User: The surface to cover on diadenosine hexaphosphate hydrolase is a patch of strands and loops, including a stretch near the N-terminus, bordered by a helix.

Target: MPLTVWKGAAAVVVEEGRMLMIKSKETNAWSIPSGGLEESETPEQACIREVWEETGYKVAIHEELPVKRTQIGDYDVTTHYFLCEKIAGFISYQDPDAEVEEIGWKTAEEISGLVHNYPEDVEMLVSLVQKSVGEEV

Starting nanobody: EVQLVESGGGLVQPGRSLTLSCAASGSISNNYVDGWYRQAPGKQRELVAAIGSGGTDYADSVKGRFTISRDNAKNSIYLQMNSLRPEDTALYYCARLPVKDSEKEYWGQGTQVTVSS

Computed backbone of the complex, before any changes:
Amino acid sequence: MPLTVWKGAAAVVVEEGRMLMIKSKETNAWSIPSGGLEESETPEQACIREVWEETGYKVAIHEELPVKRTQIGDYDVTTHYFLCEKIAGFISYQDPDAEVEEIGWKTAEEISGLVHNYPEDVEMLVSLVQKSVGEEV
Amino acid sequence: EVQLVESGGGLVQPGRSLTLSCAASGSISNNYVDGWYRQAPGKQRELVAAIGSGGTDYADSVKGRFTISRDNAKNSIYLQMNSLRPEDTALYYCARLPVKDSEKEYWGQGTQVTVSS
Repeated sequence: MPLTVWKGAAAVVVEEGRMLMIKSKETNAWSIPSGGLEESETPEQACIREVWEETGYKVAIHEELPVKRTQIGDYDVTTHYFLCEKIAGFISYQDPDAEVEEIGWKTAEEISGLVHNYPEDVEMLVSLVQKSVGEEV
Repeated sequence: EVQLVESGGGLVQPGRSLTLSCAASGSISNNYVDGWYRQAPGKQRELVAAIGSGGTDYADSVKGRFTISRDNAKNSIYLQMNSLRPEDTALYYCARLPVKDSEKEYWGQGTQVTVSS
């Protein structure tokens, strides 16, 4: 069995039929907040930290979603996904060294029309944001 | 805007050891996988070892003989090569390959390792 070389966490943050997404300066494409685990960090901790670092929001995790395993080039990548709720914070644009060009809350229709860093996630993201319409956070 | 510079290659006898070093400009990110690749004459470039936020992996041909590590304080990636064999002869490249939010690959110029009597 190949060992995972890279392990990360990604946050599906939904609120009132909208999902928190970020646009990368380098790729000019959108994704949900995500990034690699730091030393001794659990996937849950990484998820919360990445949302805060990339957007300024604090989130609570409601549910663990299916883990994504992919192969990039010659190595295996594992990404842990979490369904999250915003509990505090304001969008911060104060770090120009970050790779984030834009932060926004996107509807299902908007998500479908964006250029995505990870096109394989789009169906899941649309489904999750649609399920959040009219539901209590 | 990362630059990678390899060092430590050379001519060694079979059974001996070498340590390759890769100095990176800029900070090491946990959104990349760092690796050592090699290319022997007439062959395709192949992964030797990789290190990332989830751990390490090695080509079957080097498992148990080679060890990859990195030192965040020195912004450096290392390959310890033990029990060298003639078939390890190759040009060795340090690489930083993206996992998220980037399409840029960074490659060093390569350092030659020659294992011969």

How does the binder sit there?

Expert: With each chain numbered sequentially, the binder's CDR2 residues Ser53, Gly54 and Gly55 form backbone hydrogen bonds with target Val5. CDR1 reaches target Trp6 and Gly36, while CDR3 lies against target Tyr75, Val77 and Tyr118. Every structure and outcome here is computed, not measured in an assay.

User: Binder Gly52 in CDR2 grazes target Val5, and Ser102 in CDR3 grazes target Thr27. Does mutating glycine 52 to alanine, with serine 102 to glutamate, improve binding?

Expert: No, this variant is predicted to bind far worse. It has no reliable placement on the target, and the two mutations' effects cannot be separated.

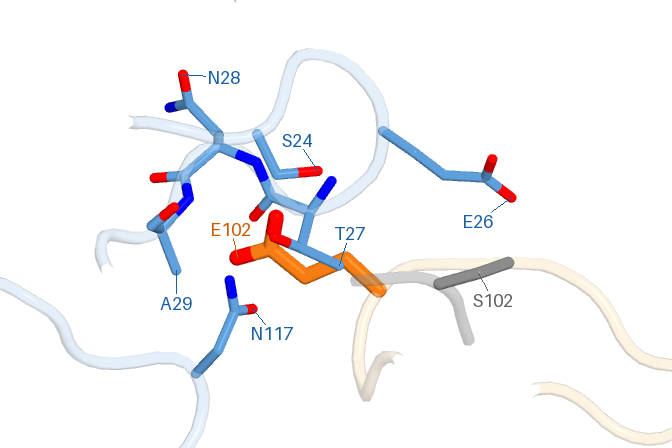
Serine 102 (gray) to glutamate (orange), overlaid on the earlier pose, near target Glu26, Thr27 and Asn117 (blue). Throughout, dashed lines are the polar contacts of just the one model drawn; the text follows the consensus of the predictions, so the two can differ.

User: Binder Asn30 in CDR1 hydrogen-bonds to target Trp6 and the backbone of Gly36 and Leu37. Does binding rise after mutating asparagine 30 to leucine?

Expert: No, predicted binding stays about flat, so asparagine remains. Leucine keeps only the bond from its own backbone to Trp6, suggesting that the amide's contacts add little.

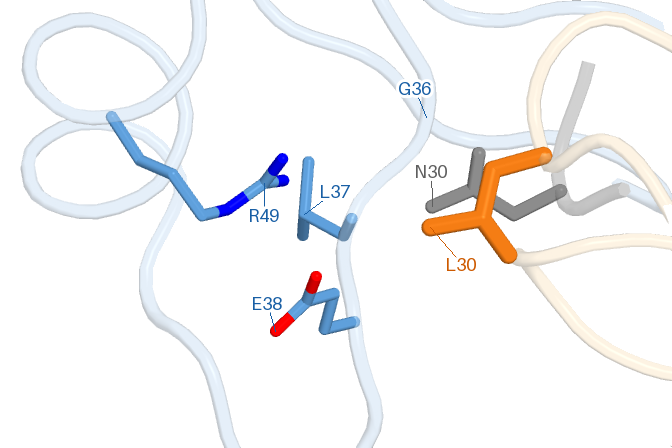
Asparagine 30 to leucine, near target Gly36, Leu37 and Glu38.

User: Is glycine 52 to tyrosine, at that light contact with target Val5, likely to harm binding?

Expert: Yes, it is predicted to be very harmful, and no dependable pose emerges. The ring may crowd the neighbouring backbone pairing.

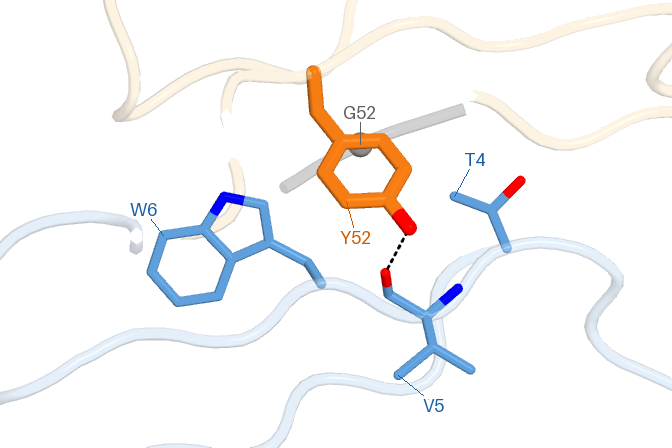
Glycine 52 to tyrosine, beside target Thr4, Val5 and Trp6.

User: Binder Gly54 pairs with the backbone of target Val5. Does glycine 54 to isoleucine make it bind better?

Expert: No, modelled binding is much worse, with no settled pose. A branched side chain may prevent a backbone turn that glycine makes easily.

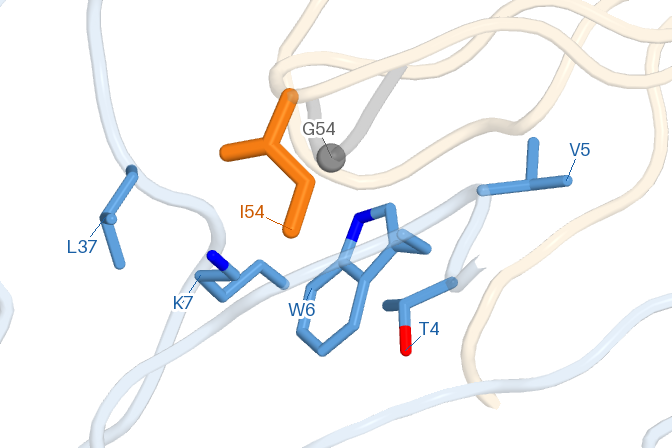
Glycine 54 to isoleucine, overlaid on the earlier pose, near target Val5, Trp6 and Lys7.

User: Back where the binder brushes target Val5, does binding rise with glycine 52 to isoleucine?

Expert: No, it falls sharply in the prediction, and the placement is uncertain. Aliphatic and aromatic replacements fare alike, so this position probably needs glycine's small size or flexibility.

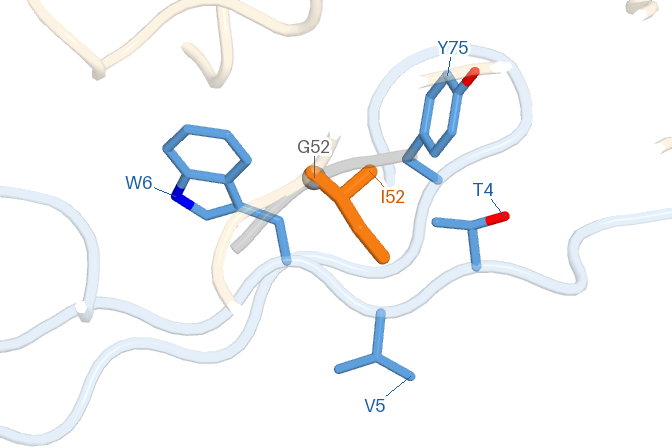
Glycine 52 to isoleucine, near target Val5, Trp6 and Tyr75.

User: Is glycine 54 to phenylalanine, within the backbone pairing with target Val5, likely to be harmful?

Expert: Yes, a large loss is expected, without a trustworthy pose. Phenylalanine lacks isoleucine's branch next to the backbone, so the trouble may be bulk or the loss of glycine itself.

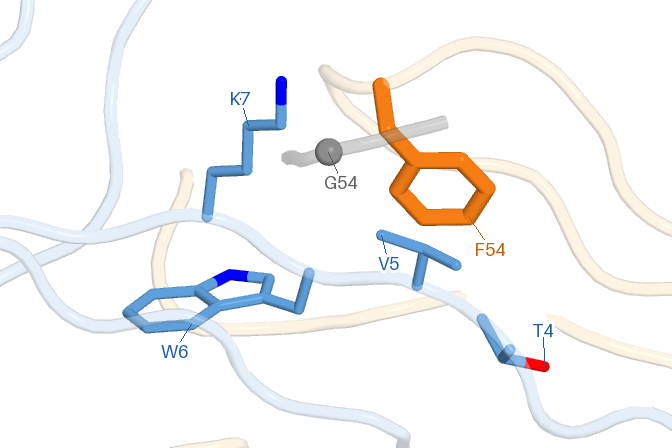
Glycine 54 to phenylalanine, beside target Thr4 through Lys7.

User: Binder Val33 in CDR1 nestles against target Val5, Trp6 and Tyr75. Does valine 33 to threonine improve binding?

Expert: No, computed binding is far weaker, and the binder finds no clear position. Threonine has nearly valine's shape, so the likely cost is a hydroxyl in a hydrophobic patch.

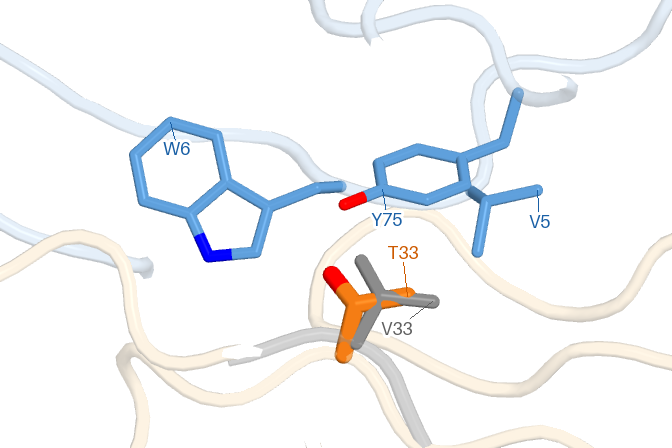
Valine 33 to threonine, overlaid on the earlier pose, with target Val5, Trp6 and Tyr75.

User: Binder Val99 in CDR3 rests against target Trp6 and Val77. Does binding rise after valine 99 to tryptophan?

Expert: No, it is predicted to fall steeply, leaving no credible pose. The indole is probably too large for the space valine fills.

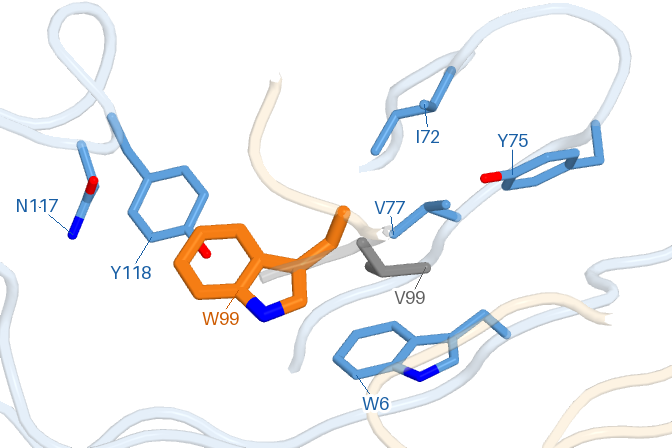
Valine 99 to tryptophan, overlaid on the earlier pose, near target Trp6, Val77 and Tyr118.

User: Is valine 33 to isoleucine, against target Val5, Trp6 and Tyr75, likely to hurt?

Expert: No, it is predicted to help, and this variant becomes the working design. Isoleucine touches the same residues, and its extra carbon plausibly fills the hydrophobic patch better. Target Tyr75 also gains a hydrogen bond from binder Tyr37 and contact with binder Ala50, while losing its bond to the backbone of binder Pro98.

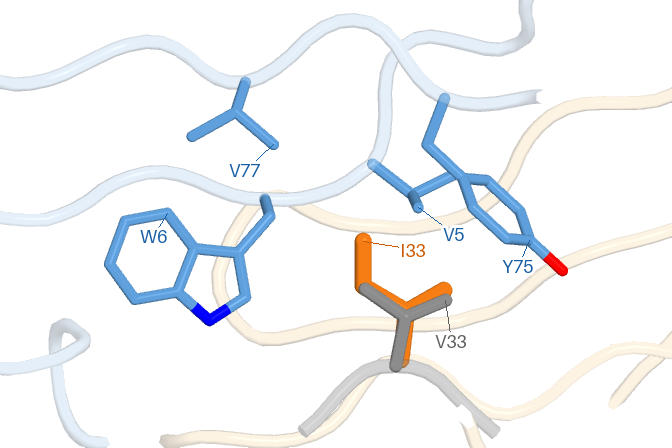
Valine 33 to isoleucine, with target Val5, Trp6, Tyr75 and Val77.

User: In that working design, CDR3's Lys100 forms a salt bridge with target Glu54 and a hydrogen bond to the backbone of target Ser34. Does lysine 100 to arginine make it bind better?

Expert: No, predicted binding is far worse. Arginine hydrogen-bonds to target Ser34 and Tyr118, but the salt bridge disappears. Elsewhere, bonds form to target Glu26 and Asn117, while contacts with Leu3, Val5 and Leu37 are lost. Positive charge alone seems insufficient, perhaps because the broader guanidinium cannot sit where lysine's tip does.

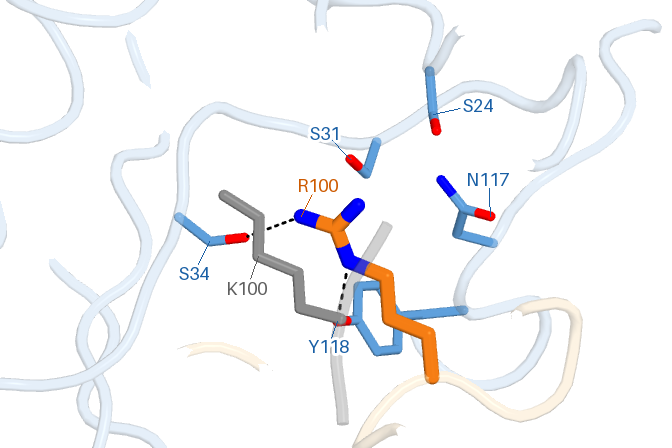
Lysine 100 to arginine, with the old binder overlaid on the new pose, near target Ser34 and Tyr118.

User: Binder Gly55 pairs with target Val5, and Lys100 with target Glu54. Does binding rise after glycine 55 to leucine plus lysine 100 to glutamate?

Expert: No, computed binding drops heavily, and the pose is unresolved. Glutamate could repel Glu54 and leucine could distort CDR2, but neither mutation is tested alone.

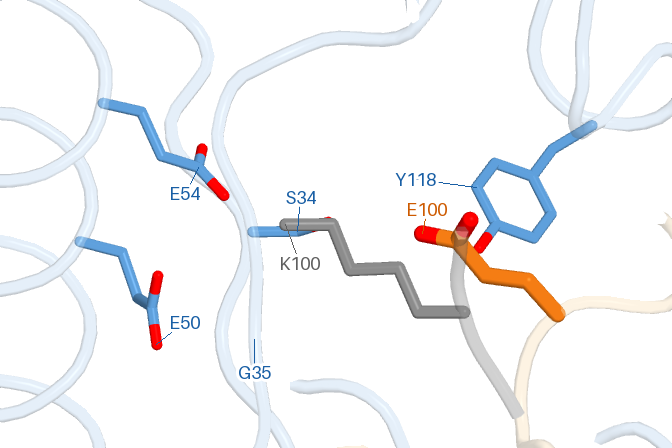
Lysine 100 to glutamate, overlaid on the earlier pose, near target Ser34, Glu50 and Glu54.

User: Binder Ile51 in CDR2 only skims target Val5. Is isoleucine 51 to phenylalanine likely to be harmful?

Expert: Yes, the predicted harm is large, with no convincing placement. So faint a contact does not explain the loss, though the ring might disturb the loop's shape.

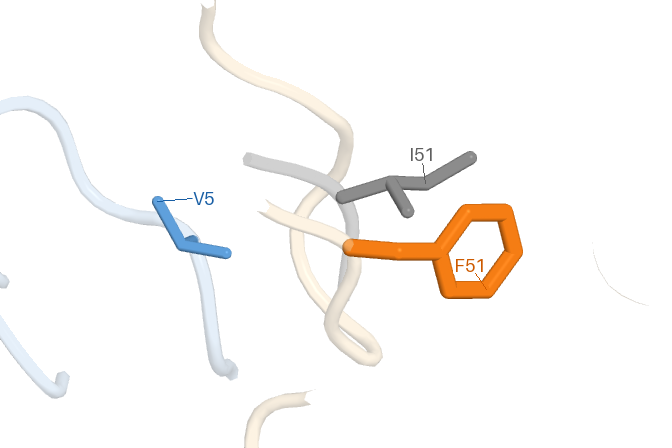
Isoleucine 51 to phenylalanine, beside target Val5.

User: In CDR3, Asp101 sits near target Glu54 and Glu99, while Glu105 has no lasting target contact. Does aspartate 101 to tyrosine, with glutamate 105 to leucine, improve binding?

Expert: Yes, modelled binding goes up, and both mutations join the working design. Tyr101 lies against target Ser24, Thr27 and Asn117, while Leu105 still has no steady partner. The backbone of binder Lys100 gains a bond to target Tyr118, and binder Asn30 loses contacts. Relief of charge repulsion and added packing are plausible reasons, but the credit belongs to the pair.

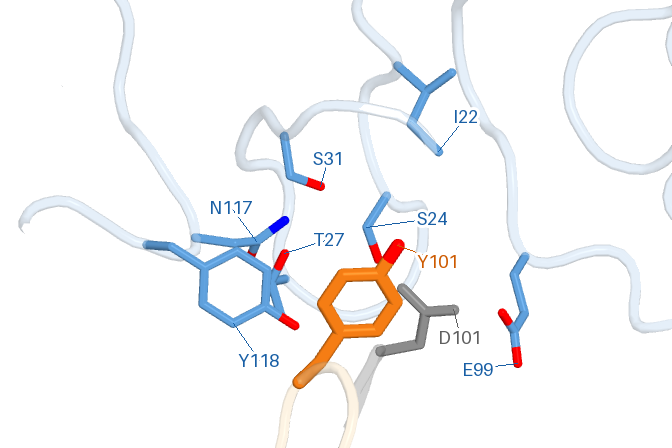
Aspartate 101 to tyrosine, near target Ser24, Thr27, Glu99 and Asn117.

User: Binder Pro98 in CDR3 now makes no consistent contact with the target. Does binding rise after proline 98 to tyrosine?

Expert: Yes, it is predicted to rise, and the working design takes the mutation. Tyr98 hydrogen-bonds to target Glu99, which may explain the gain, though removing proline could also relax the loop. The backbone bond to target Tyr118 shifts from binder Lys100 to Tyr101, and binder Asn30 regains contact with target Trp6 and Gly36. Some packing is lost at binder Ser53 and Tyr101.

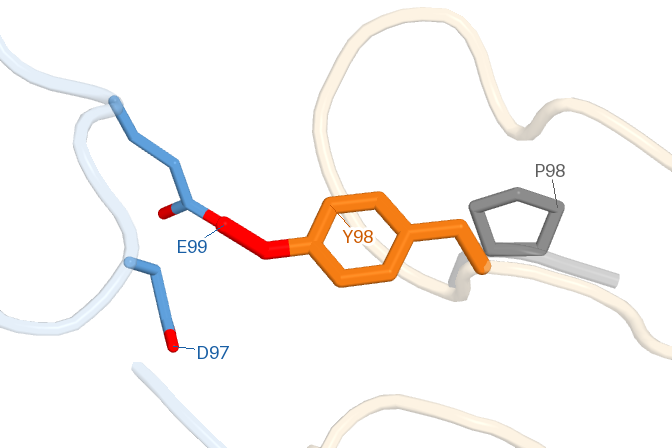
Proline 98 to tyrosine, near target Asp97 and Glu99.

User: Is isoleucine 51 to arginine, at the glancing contact with target Val5, likely to be harmful?

Expert: No, it is expected to be about neutral, and isoleucine stays. Arginine hardly reaches Val5 either, and new contacts elsewhere, with target Asp97 and Leu37, bring no clear benefit. Its flexible chain may be accommodated where phenylalanine's rigid ring is not.

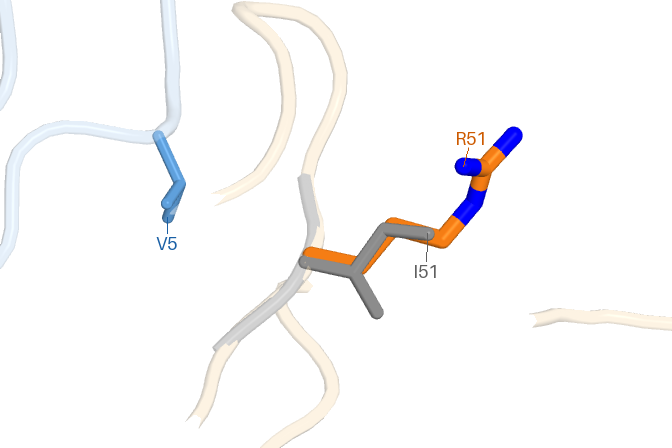
Isoleucine 51 to arginine, beside target Val5.

User: Which variant ranks highest overall?

Expert: The working design with Ile33, Tyr98, Tyr101 and Leu105. It is predicted to bind far better than the start, with a confidently modelled interface.

Its sequence: EVQLVESGGGLVQPGRSLTLSCAASGSISNNYIDGWYRQAPGKQRELVAAIGSGGTDYADSVKGRFTISRDNAKNSIYLQMNSLRPEDTALYYCARLYVKYSEKLYWGQGTQVTVSS

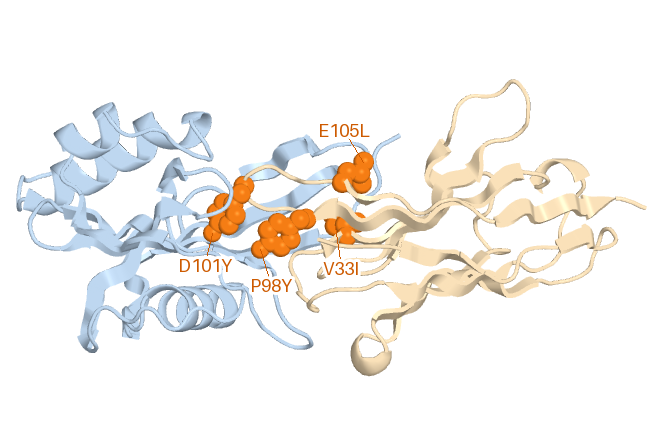
The final complex, with the target pale blue, the binder pale orange and the mutated side chains as orange spheres.

User: What does this target want from a binder?

Expert: The predictions favor backbone pairing between binder residues 53 to 55 and target Val5, with glycine kept at 52 and 54. Keeping Gly55 is prudent, though its effect is not isolated. The target's hydrophobic patch of Val5, Trp6, Tyr75 and Val77 suits closely fitted aliphatic side chains, with isoleucine at binder position 33 and valine at 99.

Toward the target's acidic residues, they favor binder Lys100 for target Glu54 and binder Tyr98 for target Glu99, along with Tyr101 and Leu105 together in place of acidic side chains. They disfavor bulk at binder positions 52 and 54, threonine at 33, tryptophan at 99, phenylalanine at 51 and even the charge-preserving arginine at 100.